User: The target is the bacterial UPF0311 protein AWL63_04665.

Target sequence: MTDSSVPTLDFVFSIRVAVSAPVETGLVDGHRRRCIPITGGSVDGPRLHGVVMPLGADWQTIDSDGVTELDARYAIMAHDGTIIEVRNRGVRVAAPEVSDRLARGEPVDPALYYFRTAPRFTVAAGPHDWLRRTLFVGAGLRRPDHVLISIYAVG

Starting minibinder: SEEAKEYLTKEERKDFRRRASDQKNALDKVLKSGFSEEAKELTKKNFKAFLKDLAEEEQELVEKKKKKQ

Advisor: Every structure and change in binding described here is predicted, not measured.

User: What does p.Arg19Glu + p.Lys29Leu do to the binder?

Advisor: Predicted affinity decreases sharply, with no reliable placement on the target. Both positions lie in binder helix 2. Arg19 forms a salt bridge with target Asp44, which glutamate would probably repel, and Lys29 rests against target His79, Asp80 and Gly81. This variant cannot separate the two effects, and the start remains the running best.

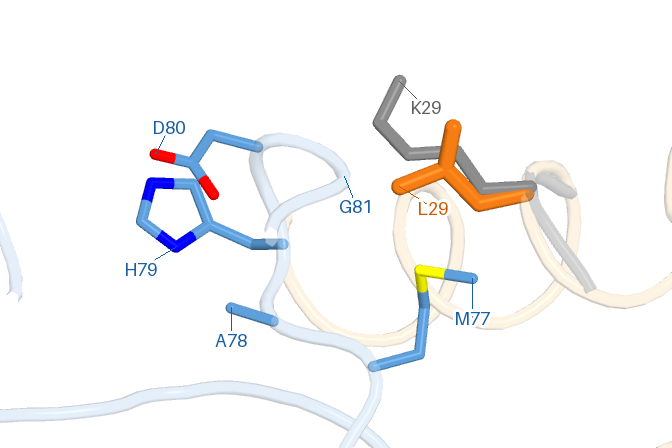
p.Lys29Leu, overlaid on the earlier pose near target His79, Asp80 and Gly81, with the old side chain gray, the new one orange and target residues blue. The close-ups each come from a single predicted structure, whose polar contacts are dashed; some don't hold up in repeat predictions, and the text doesn't count them.

User: And p.Leu42Asn, in helix 3?

Advisor: Predicted affinity increases, making this the running best. Leu42 only grazes target Thr39, whereas asparagine settles against it, perhaps because a polar amide suits that polar neighbor. Binder Val30 also gains contact with target Pro54, though binder Asn46 loses its hydrogen bond to the Thr39 backbone.

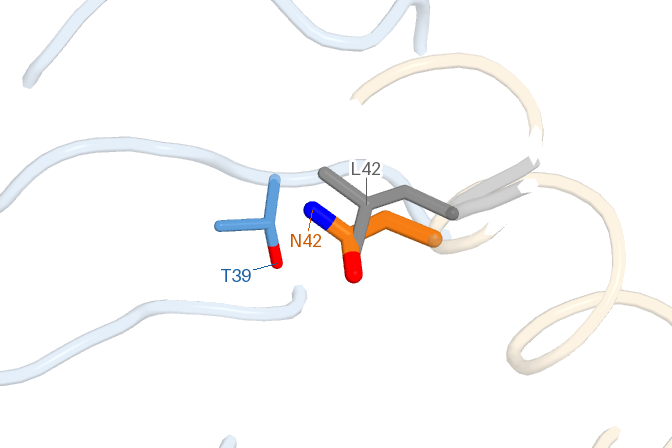
p.Leu42Asn beside target Thr39.

User: What about p.Asp22Glu + p.Ala39Glu?

Advisor: Predicted affinity is about the same, so neither is kept. Glu22 retains the aspartate's contacts with target His49 and His79 and adds a hydrogen bond to His49. In helix 3, Glu39 touches target Pro54 as alanine does, but binder Val30 loses that proline.

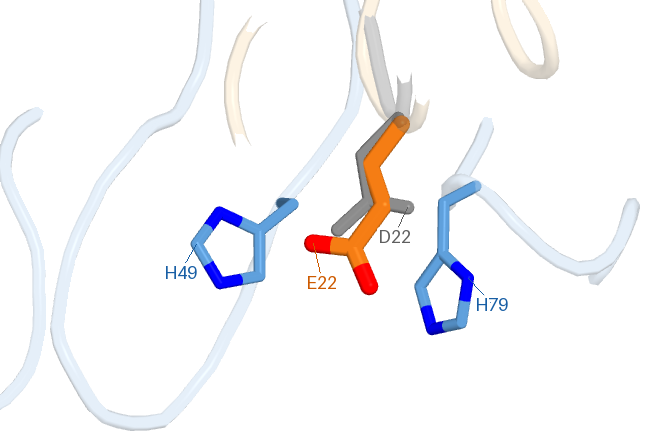
p.Asp22Glu with target His49 and His79.

User: How does p.Gln23Asn + p.Ala39Leu fare?

Advisor: Predicted affinity is far lower, and no dependable pose emerges. Binder Gln23 hydrogen-bonds to the backbone of target strand residues Val43 and Gly50, and the shorter asparagine may not reach both. Leucine's effect beside target Pro54 is not isolated.

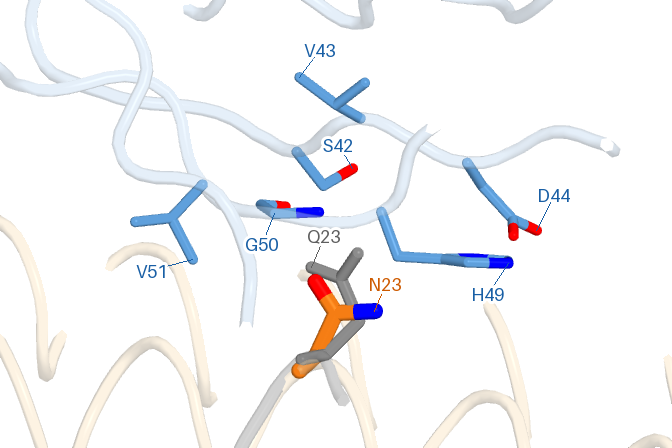
p.Gln23Asn near target Val43 and Gly50.

User: And p.Ala39Trp + p.Asn46Phe?

Advisor: There is a large decrease in predicted affinity, without a trustworthy complex. Binder Ala39 lies against target Pro54, and binder Asn46 against target Gly40 and Gly41. Either aromatic ring might crowd helix 3 away from the surface.

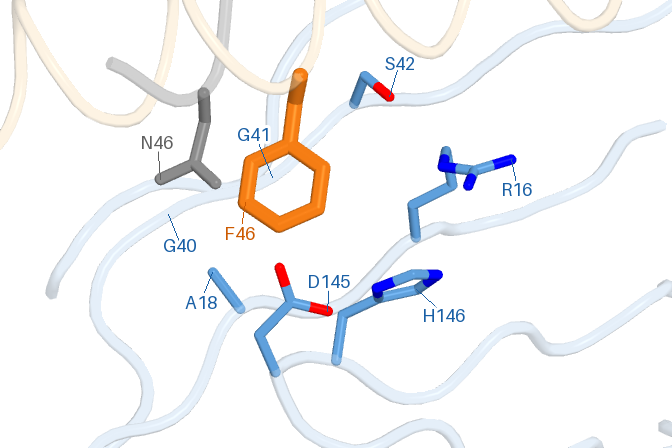
p.Asn46Phe near target Arg16, Gly40 and Gly41.

User: What happens with p.Arg18His + p.Arg19Gln?

Advisor: Predicted affinity decreases steeply, leaving the binder's position uncertain. Arg18 hydrogen-bonds to target His49, while Arg19 pairs with target Asp44. Histidine has less reach and glutamine cannot form a salt bridge, so either loss could matter.

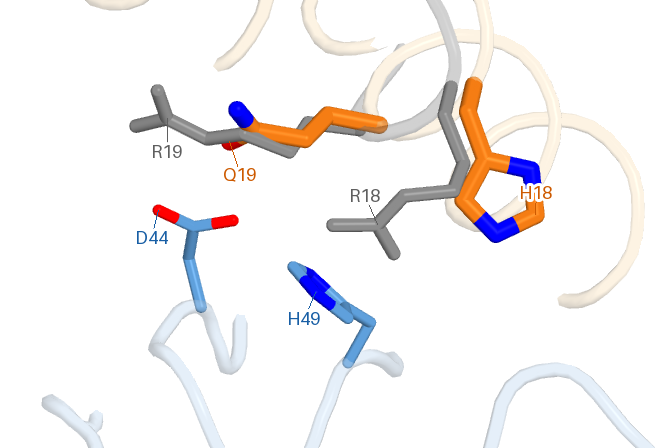
p.Arg18His + p.Arg19Gln near target Asp44 and His49.

User: Does p.Val30Leu + p.Glu57Asp change anything?

Advisor: Predicted affinity holds roughly level, and the running best stands. Val30 touches target Pro54 and Met77, while leucine keeps Pro54 and trades Met77 for Val51 and Met53. Binder Ala26 and Lys29 also lose Met77, so hydrophobic packing seems redistributed. Neither acid at binder position 57 makes a lasting target contact.

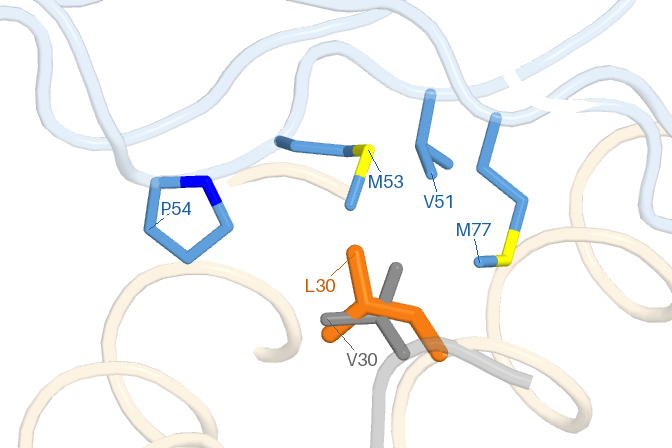
p.Val30Leu among target Val51, Met53, Pro54 and Met77.

User: What about p.Phe35His, in the loop between helices 2 and 3?

Advisor: Predicted affinity is much lower. Phenylalanine covers the target's Met53, Pro54 and Leu55, but histidine only brushes Met53. That greasy loop probably needs a nonpolar partner. Binder Lys29 gains target His79, but binder Arg18, Asp22 and Ala26 each give up a contact.

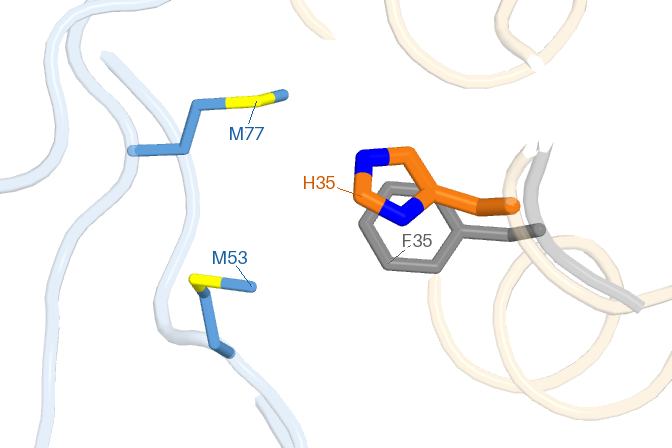
p.Phe35His near target Met53 and Met77, with the old binder overlaid on the new pose.

User: And p.Asn25Ser + p.Ala49Arg?

Advisor: Predicted affinity is higher, and both mutations join the running best. In helix 2, Asn25 hardly meets target His79, whereas serine hydrogen-bonds to its backbone. Binder Lys29 now bonds to that backbone too, and binder Asp22 to target His49. In helix 3, Arg49 lies against target Arg16, which alanine only skims, although this brings like charges together. The new hydrogen bonds are a plausible explanation, but neither mutation is isolated.

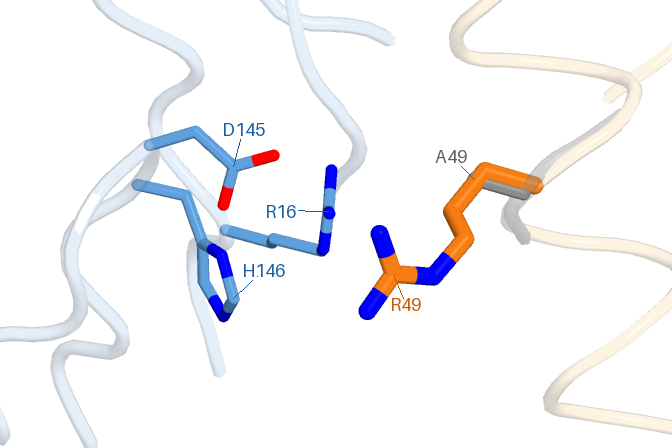
p.Ala49Arg near target Arg16, Asp145 and His146.

User: What does p.Ser25Tyr do?

Advisor: It greatly decreases predicted affinity, and no convincing pose remains. Tyrosine also carries a hydroxyl, but at the end of a bulky ring that probably cannot fit where serine meets the target's His79 backbone.

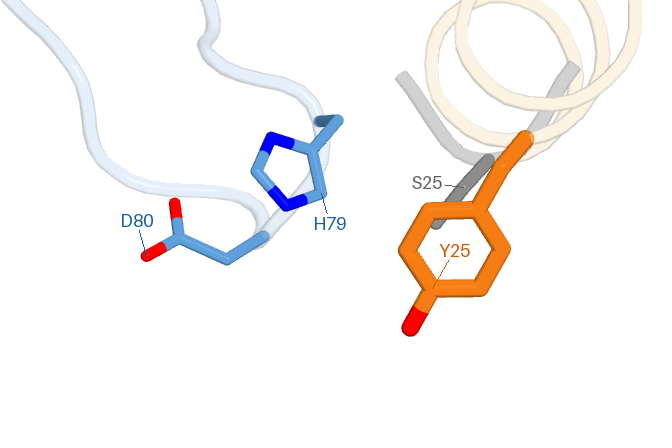
p.Ser25Tyr beside target His79 and Asp80.

User: How about p.Ala26Leu + p.Phe35Ile?

Advisor: Predicted affinity is far lower, with the docking unresolved. Binder Ala26 nestles against target Gly50, Val51 and Met77, where leucine may be too large. Isoleucine stays hydrophobic but lacks the broad ring that Phe35 lays on the target's Met53 loop. Either could be responsible.

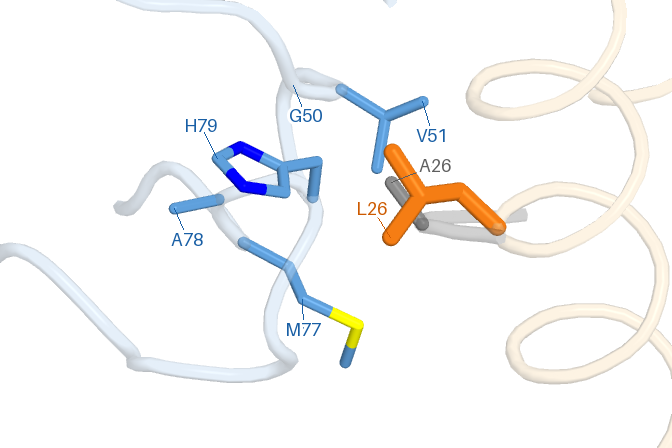
p.Ala26Leu near target Gly50, Val51 and Met77.

User: And p.Arg49Gln?

Advisor: Predicted affinity is essentially unchanged, so binder Arg49 stays. Glutamine removes the like-charge pairing with target Arg16 along with most of the packing, effects that may cancel. Arginine thus seems dispensable, which points toward Ser25 for the earlier gain without proving it.

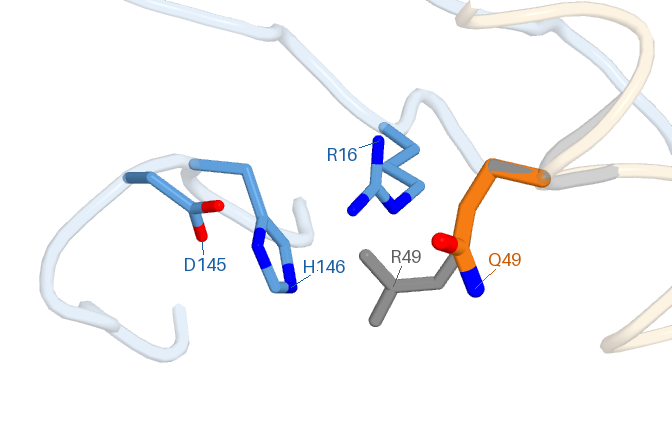
p.Arg49Gln near target Arg16, Asp145 and His146.

User: What comes of p.Ser25Thr + p.Phe50Asn?

Advisor: A steep decrease in predicted affinity, and no credible pose. Threonine adds a methyl group where serine bonds to the target's His79 backbone. Asparagine removes the helix 3 ring that rests on target Ser42 and Asp44. Crowding, lost packing or both could explain it.

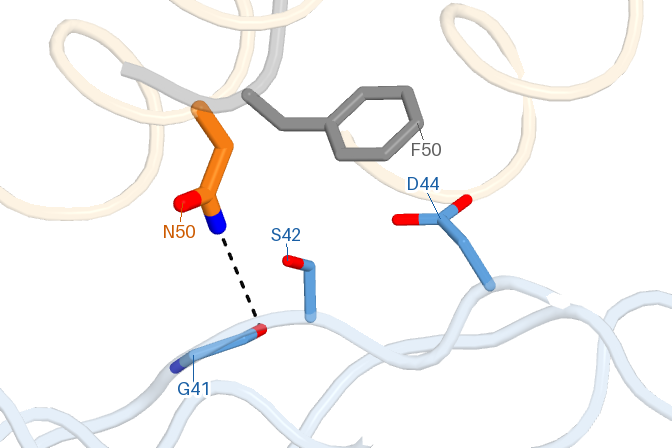
p.Phe50Asn near target Gly41, Ser42 and Asp44.

User: What about p.Gln23Asp?

Advisor: Predicted affinity decreases greatly. Aspartate touches target Gly50 and keeps the bond to its backbone, but loses the one to Val43 and puts negative charge near target Asp44. Binder Arg19 gains target His49, while binder Asp22 loses its bond there and binder Arg49 leaves target Arg16. Glutamine's length and neutral amide both seem useful.

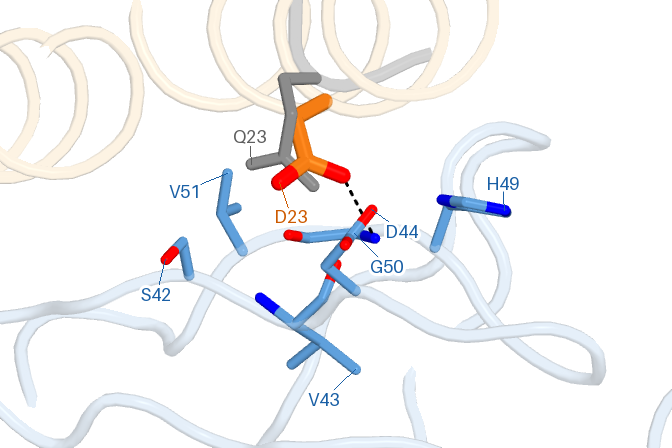
p.Gln23Asp near target Val43, Asp44 and Gly50.

User: And p.Asp53Trp, in helix 3?

Advisor: Predicted affinity is much lower. Asp53 scarcely touches target Arg16 in the running best, while tryptophan packs against target Arg16, Asp145 and His146. However, the binder shifts: Asp22 and Lys29 lose their hydrogen bonds, and Val30 leaves target Pro54. Accommodating the ring apparently costs more along helix 2 than it returns.

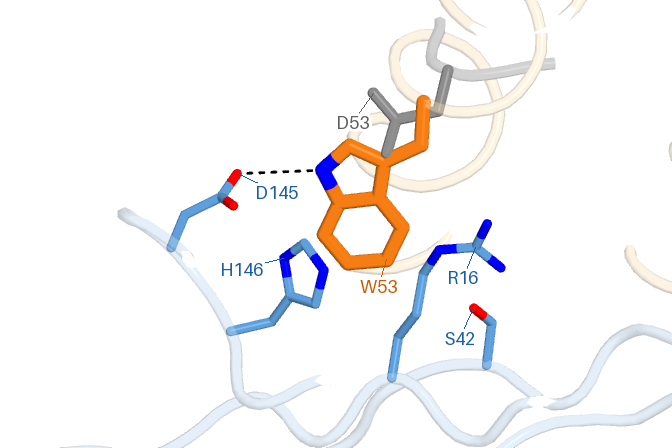
p.Asp53Trp near target Arg16, Asp145 and His146.

User: How does p.Gln23Arg + p.Ala39Leu turn out?

Advisor: Predicted affinity decreases sharply, with no reliable binding mode. Arginine probably cannot reproduce glutamine's bonds to the backbone of target Val43 and Gly50. Leucine beside target Pro54 again accompanies a change at binder position 23, so its own effect stays unknown.

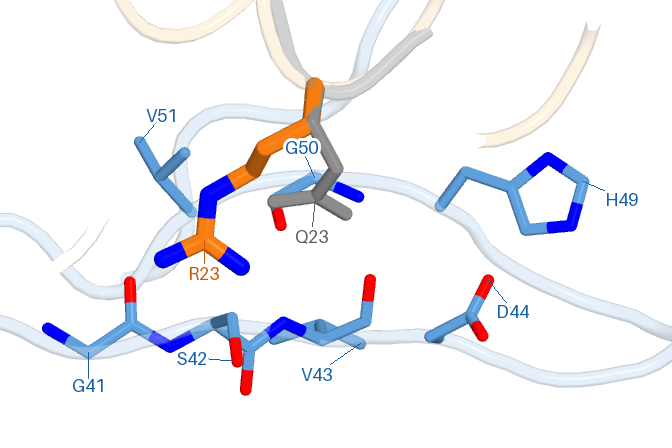
p.Gln23Arg, overlaid on the earlier pose near target Val43, Asp44 and Gly50.

User: What about p.Asp22Tyr + p.Phe50Tyr?

Advisor: Predicted affinity is comparable, and neither is carried forward. Tyr22 still lies against target His49 and His79 but loses the hydrogen bond to His49. Tyr50 preserves the ring's packing on target Ser42 and Asp44 and adds a hydrogen bond to Asp44. The loss and gain may offset each other.

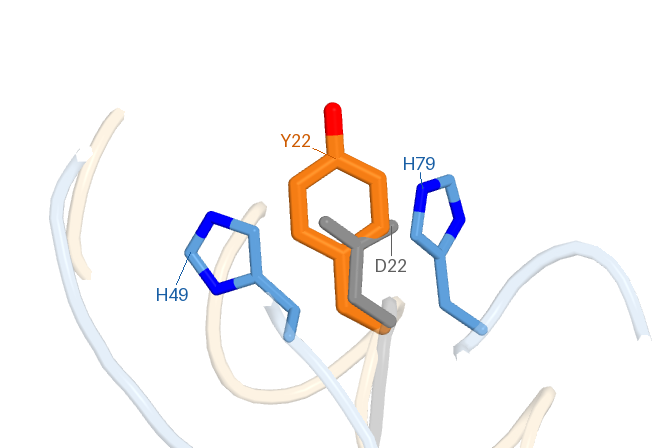
p.Asp22Tyr with target His49 and His79.

User: And p.Lys29Leu alone?

Advisor: Predicted affinity stays about the same, so lysine remains. Leucine keeps target Met77 but gives up Asp80, Gly81 and the His79 backbone bond, which therefore seem dispensable. This implicates p.Arg19Glu in the first variant's decrease, although the binder has since changed elsewhere.

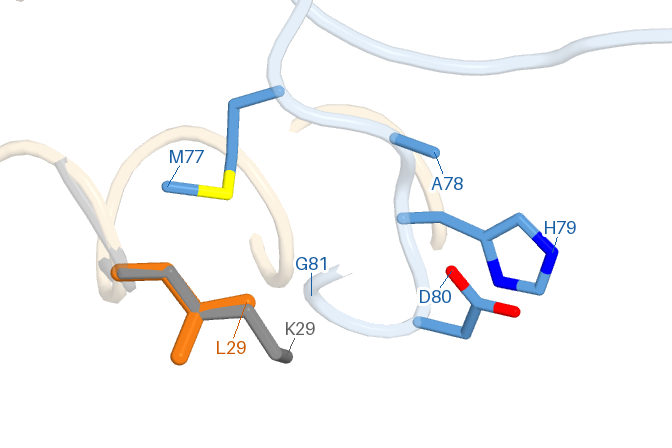
p.Lys29Leu near target Met77, His79, Asp80 and Gly81.

User: Which design is best overall?

Advisor: The one carrying p.Asn25Ser + p.Leu42Asn + p.Ala49Arg. Its predicted affinity is far higher than the start's, and its interface is modelled with confidence.

Final sequence: SEEAKEYLTKEERKDFRRRASDQKSALDKVLKSGFSEEAKENTKKNFKRFLKDLAEEEQELVEKKKKKQ

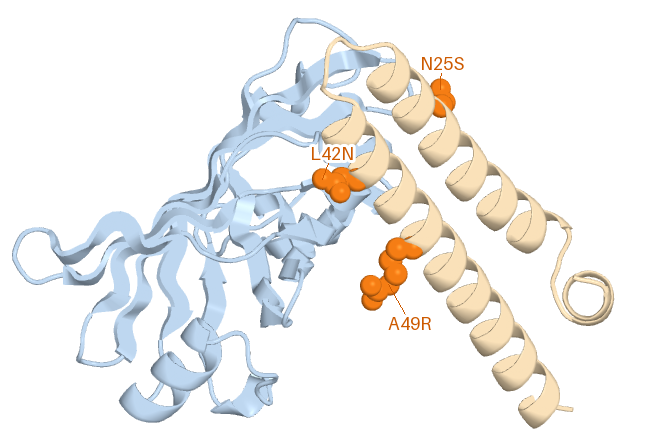
The final complex, with the target pale blue, the binder pale orange and side chains that differ from the start as orange spheres.

User: What does this target want from a binder?

Advisor: The predictions favor a helix 2 that hydrogen-bonds to the target's backbone, using Gln23 for Val43 and Gly50 and a small Ser25 for His79. They also favor binder Phe35 on the target's hydrophobic Met53, Pro54 and Leu55, and a polar binder Asn42 beside target Thr39.

Paired mutations give less certain support for the binder's Arg18 at target His49, a positive Arg19 at target Asp44, a small Ala26, a compact Asn46 and an aromatic ring at position 50. Binder positions 22, 29, 30 and 49 tolerate the substitutions tried, without a predicted gain.

The predictions argue against negative charge near target Asp44, a polar ring at binder position 35, and bulky rings at binder positions 25 and 53, where even added contact can come with lower predicted affinity.